The target was a bacterial DUF2281 domain-containing protein, or possibly one domain of it.

Target sequence: MKSHDMFESVNKKTRQDLIALIKKVEKDLEALDKTLWLQVDEKKHNKNRVAGKIGMKTFLLGKLEMLQDELVNLDKDK

The binder was a helical minibinder of 76 residues.

Starting sequence: PLRWIKNILGVARLFIEIYRNHPEVKSILEKIESIAERMVSIAKDPSLSEKTIRASIARHYDELEILFTELLRVSQ

A model of the two together, with the target as the first chain:
């Protein structure tokens, strides 16, 4: 199967590409949660650090949903 | 995609109120809010095809990634 980009070149991904991206996002979420727990163990908790990490988690959950939707849509485009 | 876009918008609006006295954090959150509002408008536009909507949202998502990364950096 030939790989090419058609969703504005960059967004036309194969099923394998999407699965790899999904796994990366899941790994990033796991790493983010682990970092969050380390900060809770410290007595100094910075509100800005909370905003940054909660914001990134919210973004990554959205990215995960978007990639899962792209995977479903790839199947429909057949 | 509207649900998670609305979640991002809601988080941004909440944090803008919480961090109104933190100009650097607030400035980044206001940019995130603006982009999320634009994404909601695009997702609701009946004149755009599903493929066009997905393409535009993906471009805005790249902008959001930069801003959330910056938010994370500033929070350190």
């Amino acid at each position: 199967m030939k790989s090419h980009d058609m969703f504005e070149s960059v967004n036309k991904k194969t099923r394998q590409d999407l699965i790899a991206l999904i796994k990366k996002v899941e790994k990033d979420l796991e790493a983010l949660d682990k970092t969050l727990w380390l900060q809770v163990d410290e007595k100094k908790h910075n509100k800005n650090r909370v905003a940054g990490k909660i914001g990134m988690k919210t973004f990554l959950l959205g990215k995960l949903e978007m990639l899962q939707d792209e995977l479903v849509n790839l199947d429909k485009d057949k | 995609p509207l649900r998670w876009i609305k979640n991002i918008l809601g988080v941004a609006r909440l944090f803008i109120e919480i961090y109104r006295n933190h100009p650097e954090v607030k400035s980044i959150l206001e940019k995130i809010e603006s982009i999320a509002e634009r994404m909601v408008s695009i997702a609701k536009d009946p004149s755009l095809s599903e493929k066009t909507i997905r393409a535009s949202i993906a471009r805005h998502y790249d902008e959001l990634e930069i801003l959330f990364t910056e938010l994370l950096r500033v929070s350190q």

The site lay along a target helix, where the small residues A51, G52, G55 and G62 left shallow hollows beside the larger, nonpolar M56, F59 and M66. The binder's first and third helices met this surface. All structures and effects on binding described here came from computational prediction, and none was measured in a laboratory. Each round was compared with the working design, the highest-ranked variant up to that point.

## Round 1: R54->K/L72->P

In the binder's third helix, R54 rested against target N73, and L72 against target G52 and K53. Replacing both was predicted to weaken binding, and the pair was dropped. The variant could not be placed reliably on the target. Proline lacks the backbone hydrogen that a helix needs, making it the likelier cause, though the two replacements were not separated.

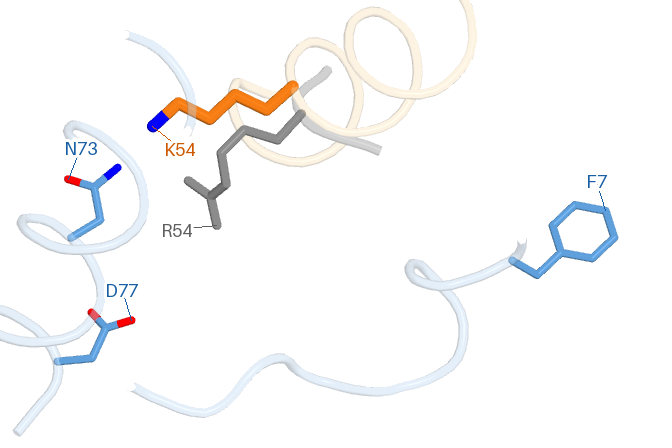
Binder replacement R54->K, with the old side chain in gray, the new one in orange, and target residues including N73 and D77 in blue. Only one of the repeated predictions is pictured each time, with dashes for its possible hydrogen bonds; the text goes by what most predictions agree on, which may be fewer bonds.

## Round 2: Y61->W

Binder Y61 lay among target F59, G62, K63 and M66 and hydrogen-bonded to the backbone of F59 and K63. The predicted effect of tryptophan was neutral, so tyrosine stayed. The new ring touched the same residues without those hydrogen bonds, while binder R3 gained a salt bridge to target E65 and binder I8 reached target F59. An aromatic face over the glycine hollow may have mattered more than the hydroxyl.

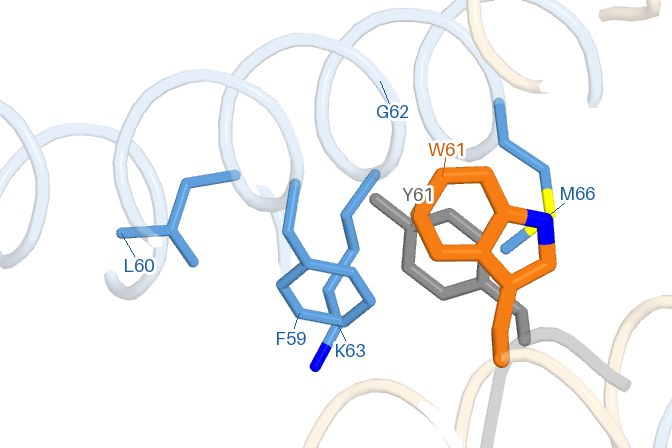
Binder Y61->W beside target F59, G62, K63 and M66.

## Round 3: F15->L/E65->D

F15, in the binder's first helix, touched target A51 and I54, while binder E65 lay against target F59 and formed a salt bridge with K63. Predicted binding was essentially unchanged, and neither replacement was kept. Leucine held on to target A51 but lost I54, and aspartate preserved the glutamate's contacts. Binder R3, I8 and L72 gained contacts with target E65, F59 and M66's neighbor along that face, M56, respectively. Retaining the charge pair probably helped make the shorter acid acceptable.

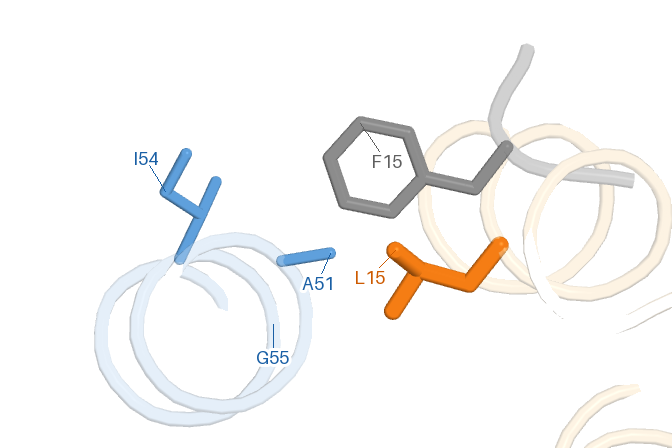
Binder F15->L with target A51, I54 and G55.

## Round 4: E50->R/L64->I

Both positions were in the binder's third helix, where E50 had no lasting contact with the target and L64 leaned on target F59. The predicted effect was negative, and the working design stood. No dependable model of the complex emerged. Isoleucine branches near the backbone and may have suited the helix or the target ring less well, but the charge reversal could also have contributed.

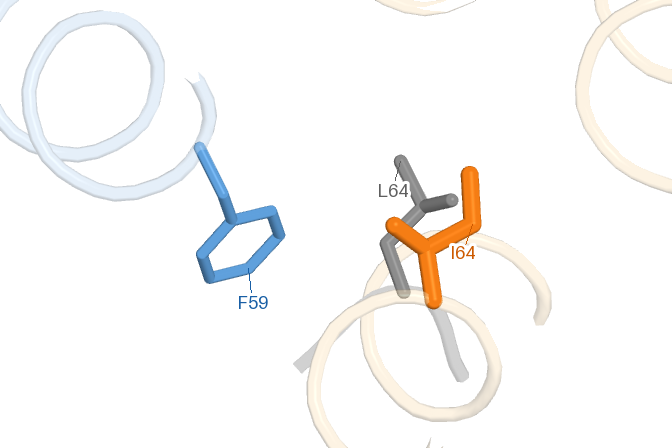
Binder L64->I next to target F59.

## Round 5: Y19->F/L71->F

Y19, in the binder's first helix, touched target K47 and A51 and hydrogen-bonded to the K47 backbone. L71, in the third helix, sat over target G52. Together the replacements were predicted to strengthen binding, and both entered the working design. Binder F19 gave up the hydrogen bond and met target N48 and A51, while F71 covered target A51 as well as G52. Flat rings plausibly fitted well over these small residues, although neither replacement could be credited alone.

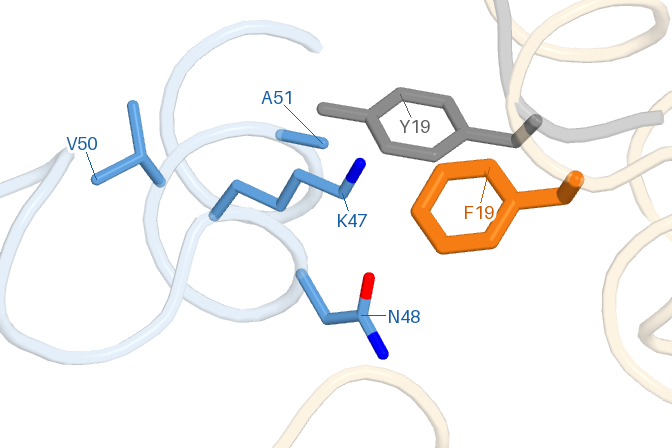
Binder Y19->F near target K47, N48 and A51.

## Round 6: F15->Q

A polar amide replaced the binder ring that touched target A51 and I54. Binding was predicted to stay about the same, and F15 remained. Glutamine lay against target A51 and hydrogen-bonded to its backbone, but the I54 contact disappeared, as did the bond from binder S75 to the target N48 backbone. The new polar contact may have offset these losses.

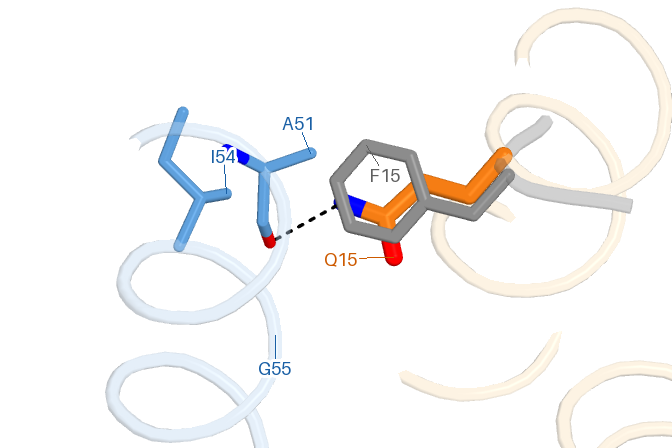
Binder F15->Q alongside target A51, I54 and G55.

## Round 7: F71->T/L72->R

Binder F71 covered target A51 and G52, and its neighbor L72 touched target G52, K53 and M56. The predicted effect was strongly negative, so both original side chains stayed. With no trustworthy bound arrangement, the reason could only be inferred. Threonine offered much less nonpolar surface, and arginine would have brought positive charge close to target K53.

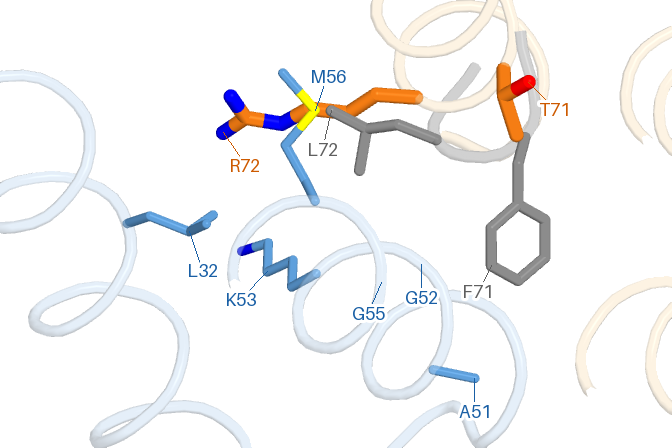
Binder F71->T/L72->R with target A51, G52, K53 and M56.

## Round 8: V25->L/S75->N

V25, in the binder's second helix, made no persistent target contact. S75, near the end of the third, touched target N48 and hydrogen-bonded to the backbone of N48 and R49. This pair was predicted to strengthen binding and was carried forward.

Binder L25 remained off the interface, and N75 kept only the N48 interactions. Binder Y61, E65 and F71 also lost contact with target G62, F59 and A51, respectively. The contacts did not explain the gain.

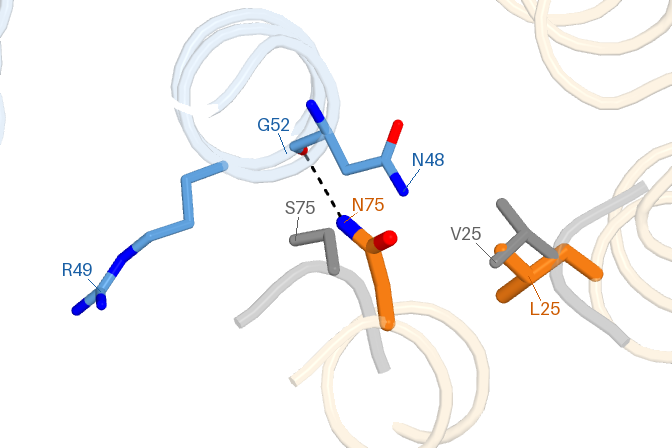
Binder V25->L/S75->N, shown with target N48, R49 and G52.

## Round 9: F19->T/F68->L

Binder F19 touched target A51, while F68, in the third helix, lay over target G55 between M56 and F59. Losing both rings was predicted to weaken binding greatly, and the variant was set aside. Its position on the target was uncertain. Leucine may have failed to fill the hollow at G55 as the broad ring had, though the threonine's share was unknown.

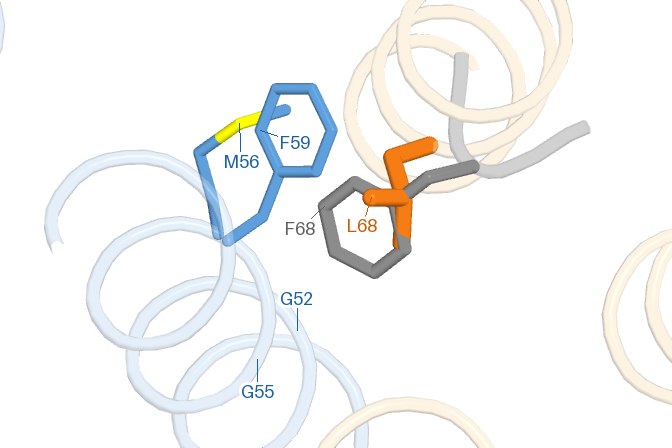
Binder F68->L among target G52, G55, M56 and F59.

## Round 10: V11->Q/Y61->D

V11, in the binder's first helix, met target T58. Binder Y61 touched target F59, K63 and M66 and hydrogen-bonded to the F59 backbone. A large negative effect was predicted, leaving the working design unchanged. No convincing complex was obtained. Both replacements put polar groups where nonpolar surfaces had met, and burying aspartate's charge in place of a ring would probably have been especially costly.

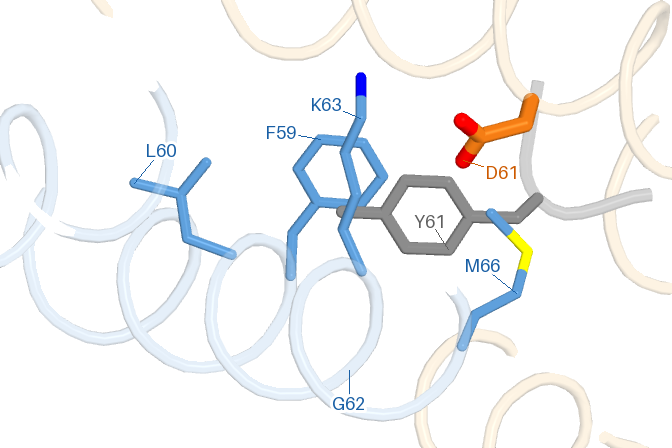
Binder Y61->D facing target F59, G62, K63 and M66.

## Round 11: W4->G

Near the start of the binder's first helix, W4 lay against target G62, E65 and M66. Removing its side chain was predicted to strengthen binding, and glycine joined the working design.

The G4 backbone hydrogen-bonded to target E65, while binder P1 reached target D69 and binder I8 met target T58. Binder Y61 shifted its hydrogen bond from the backbone of target F59 to that of G62, and binder N75 lost its bond to the target N48 backbone. Although glycine usually destabilizes helices, shedding the bulky ring may have let this end settle closer to the target.

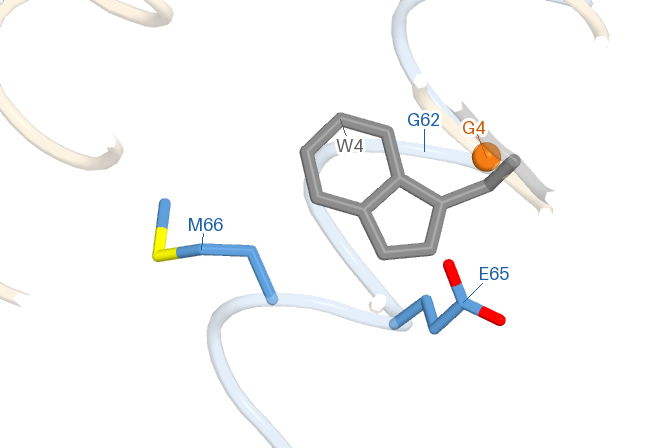
Binder W4->G opposite target G62, E65 and M66.

## Round 12: F15->K/E65->N

Binder F15 rested on target A51 and I54, and binder E65 touched target F59 while pairing with K63. The predicted effect of these replacements was negative, and they were not retained.

Lysine touched target A51 and hydrogen-bonded to its backbone but missed I54. Asparagine kept the F59 contact without the salt bridge, and contacts also shifted around binder F71, L72 and N75. Removing an acid and adding a base beside a lysine-rich helix was probably unfavorable, though their separate effects were unresolved.

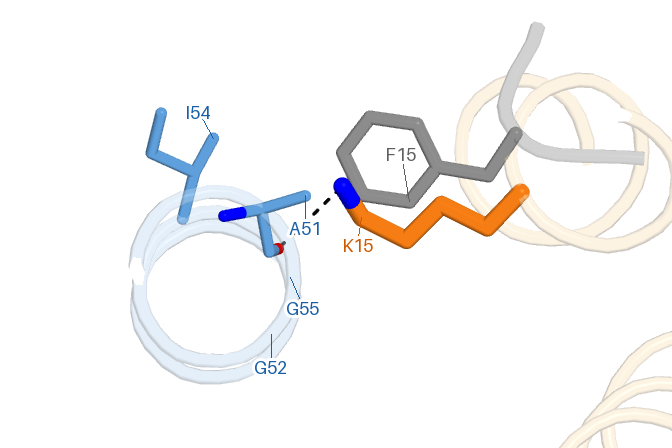
Binder F15->K near target A51, G52, I54 and G55.

## Round 13: A58->I/L72->Y

In the binder's third helix, A58 touched target M66, and L72 touched target G52 and K53. The larger side chains made little difference to predicted binding and were not adopted. Isoleucine additionally reached target E70, and tyrosine reached target M56. Binder R54 gained a salt bridge to target E70, and binder N75 a hydrogen bond to target N48. Both positions apparently had room to spare, but the added contacts brought no clear benefit.

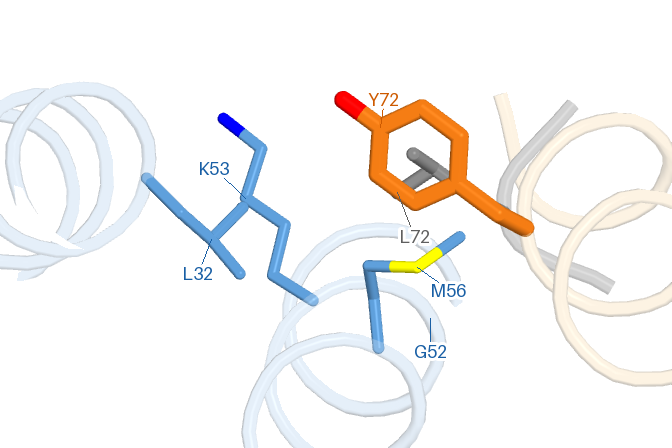
Binder L72->Y beside target G52, K53 and M56.

## Round 14: F19->A

This replacement reduced the binder ring touching target N48 and A51 to a methyl group. The predicted effect was neutral, and the working design kept F19. Alanine made no sustained target contact, suggesting that the ring was dispensable. That pointed, without proof, toward binder position 71 for the gain in round 5 and position 68 for the loss in round 9.

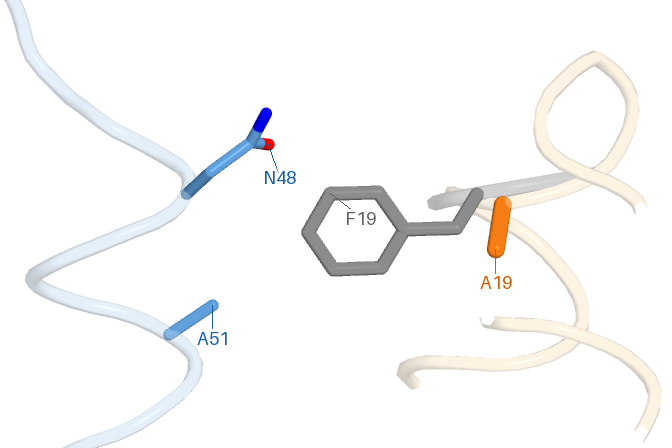
Binder F19->A with target N48 and A51.

## Round 15: L64->W/F68->M

Binder L64 and F68 both pressed against target F59, with F68 also covering G55. The replacements were predicted to weaken binding sharply and were discarded. The bound structure was too uncertain for new contacts to be read. Tryptophan may have crowded target F59, flexible methionine may have covered the hollow poorly, or both.

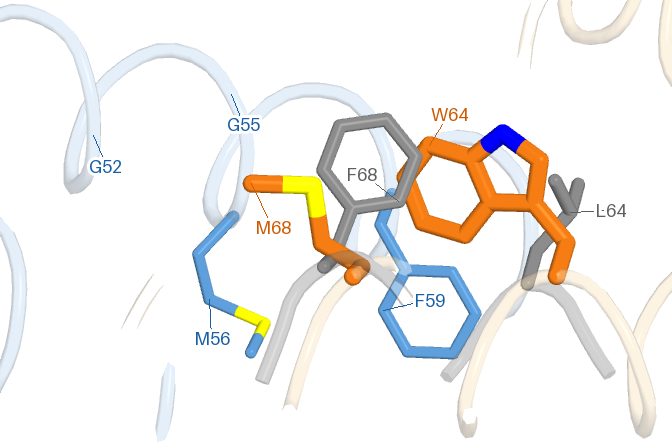
Binder L64->W/F68->M around target G55, M56 and F59.

## Round 16: A58->V

Binder A58, which touched target M66, was enlarged to valine. Predicted binding held roughly level, so alanine stayed. Valine met target M66 and E70, and binder R54 formed a salt bridge with E70, much as in round 13. The position seemed to accept modest nonpolar bulk without needing it.

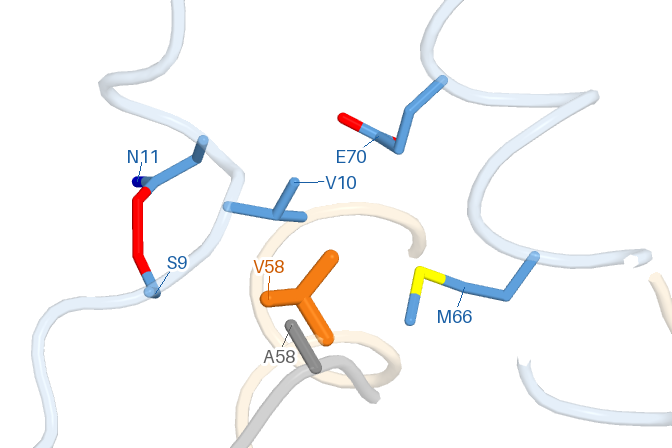
Binder A58->V next to target M66 and E70.

## The final design and what the predictions favored

The best design overall came from round 11 and carried W4->G/Y19->F/V25->L/L71->F/S75->N. Its interface was modelled with confidence, and the predicted effect relative to the start was strongly positive.

Final sequence: PLRGIKNILGVARLFIEIFRNHPELKSILEKIESIAERMVSIAKDPSLSEKTIRASIARHYDELEILFTEFLRVNQ

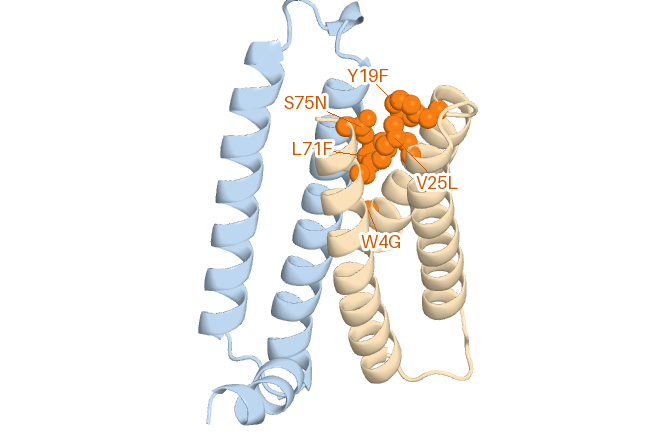
The whole final complex, with the target in pale blue, the binder in pale orange, and side chains that differ from the start as orange spheres.

The predictions favored aromatic rings along the binder's third helix, laid over the target's small residues: Y61 at target G62, F68 at target G55, and F71 at target A51 and G52. Binder L64 flanked target F59, and V11 met target T58. Tryptophan also served at binder position 61, either acid at 65 paired with target K63, and leucine or tyrosine suited 72. Glycine was preferred to tryptophan at binder position 4, while 15, 19 and 58 allowed some variety.

The predictions disfavored variants with a small polar or acidic residue at binder position 61 or 71, a nonaromatic one at 68, isoleucine or tryptophan at 64, proline or arginine at 72, glutamine at 11, or lysine at 15 together with loss of the acid at 65. Each of these cautions came from paired replacements, but together they favored an unbroken helix with flat, nonpolar side chains over the target's glycines and an acid facing its K63.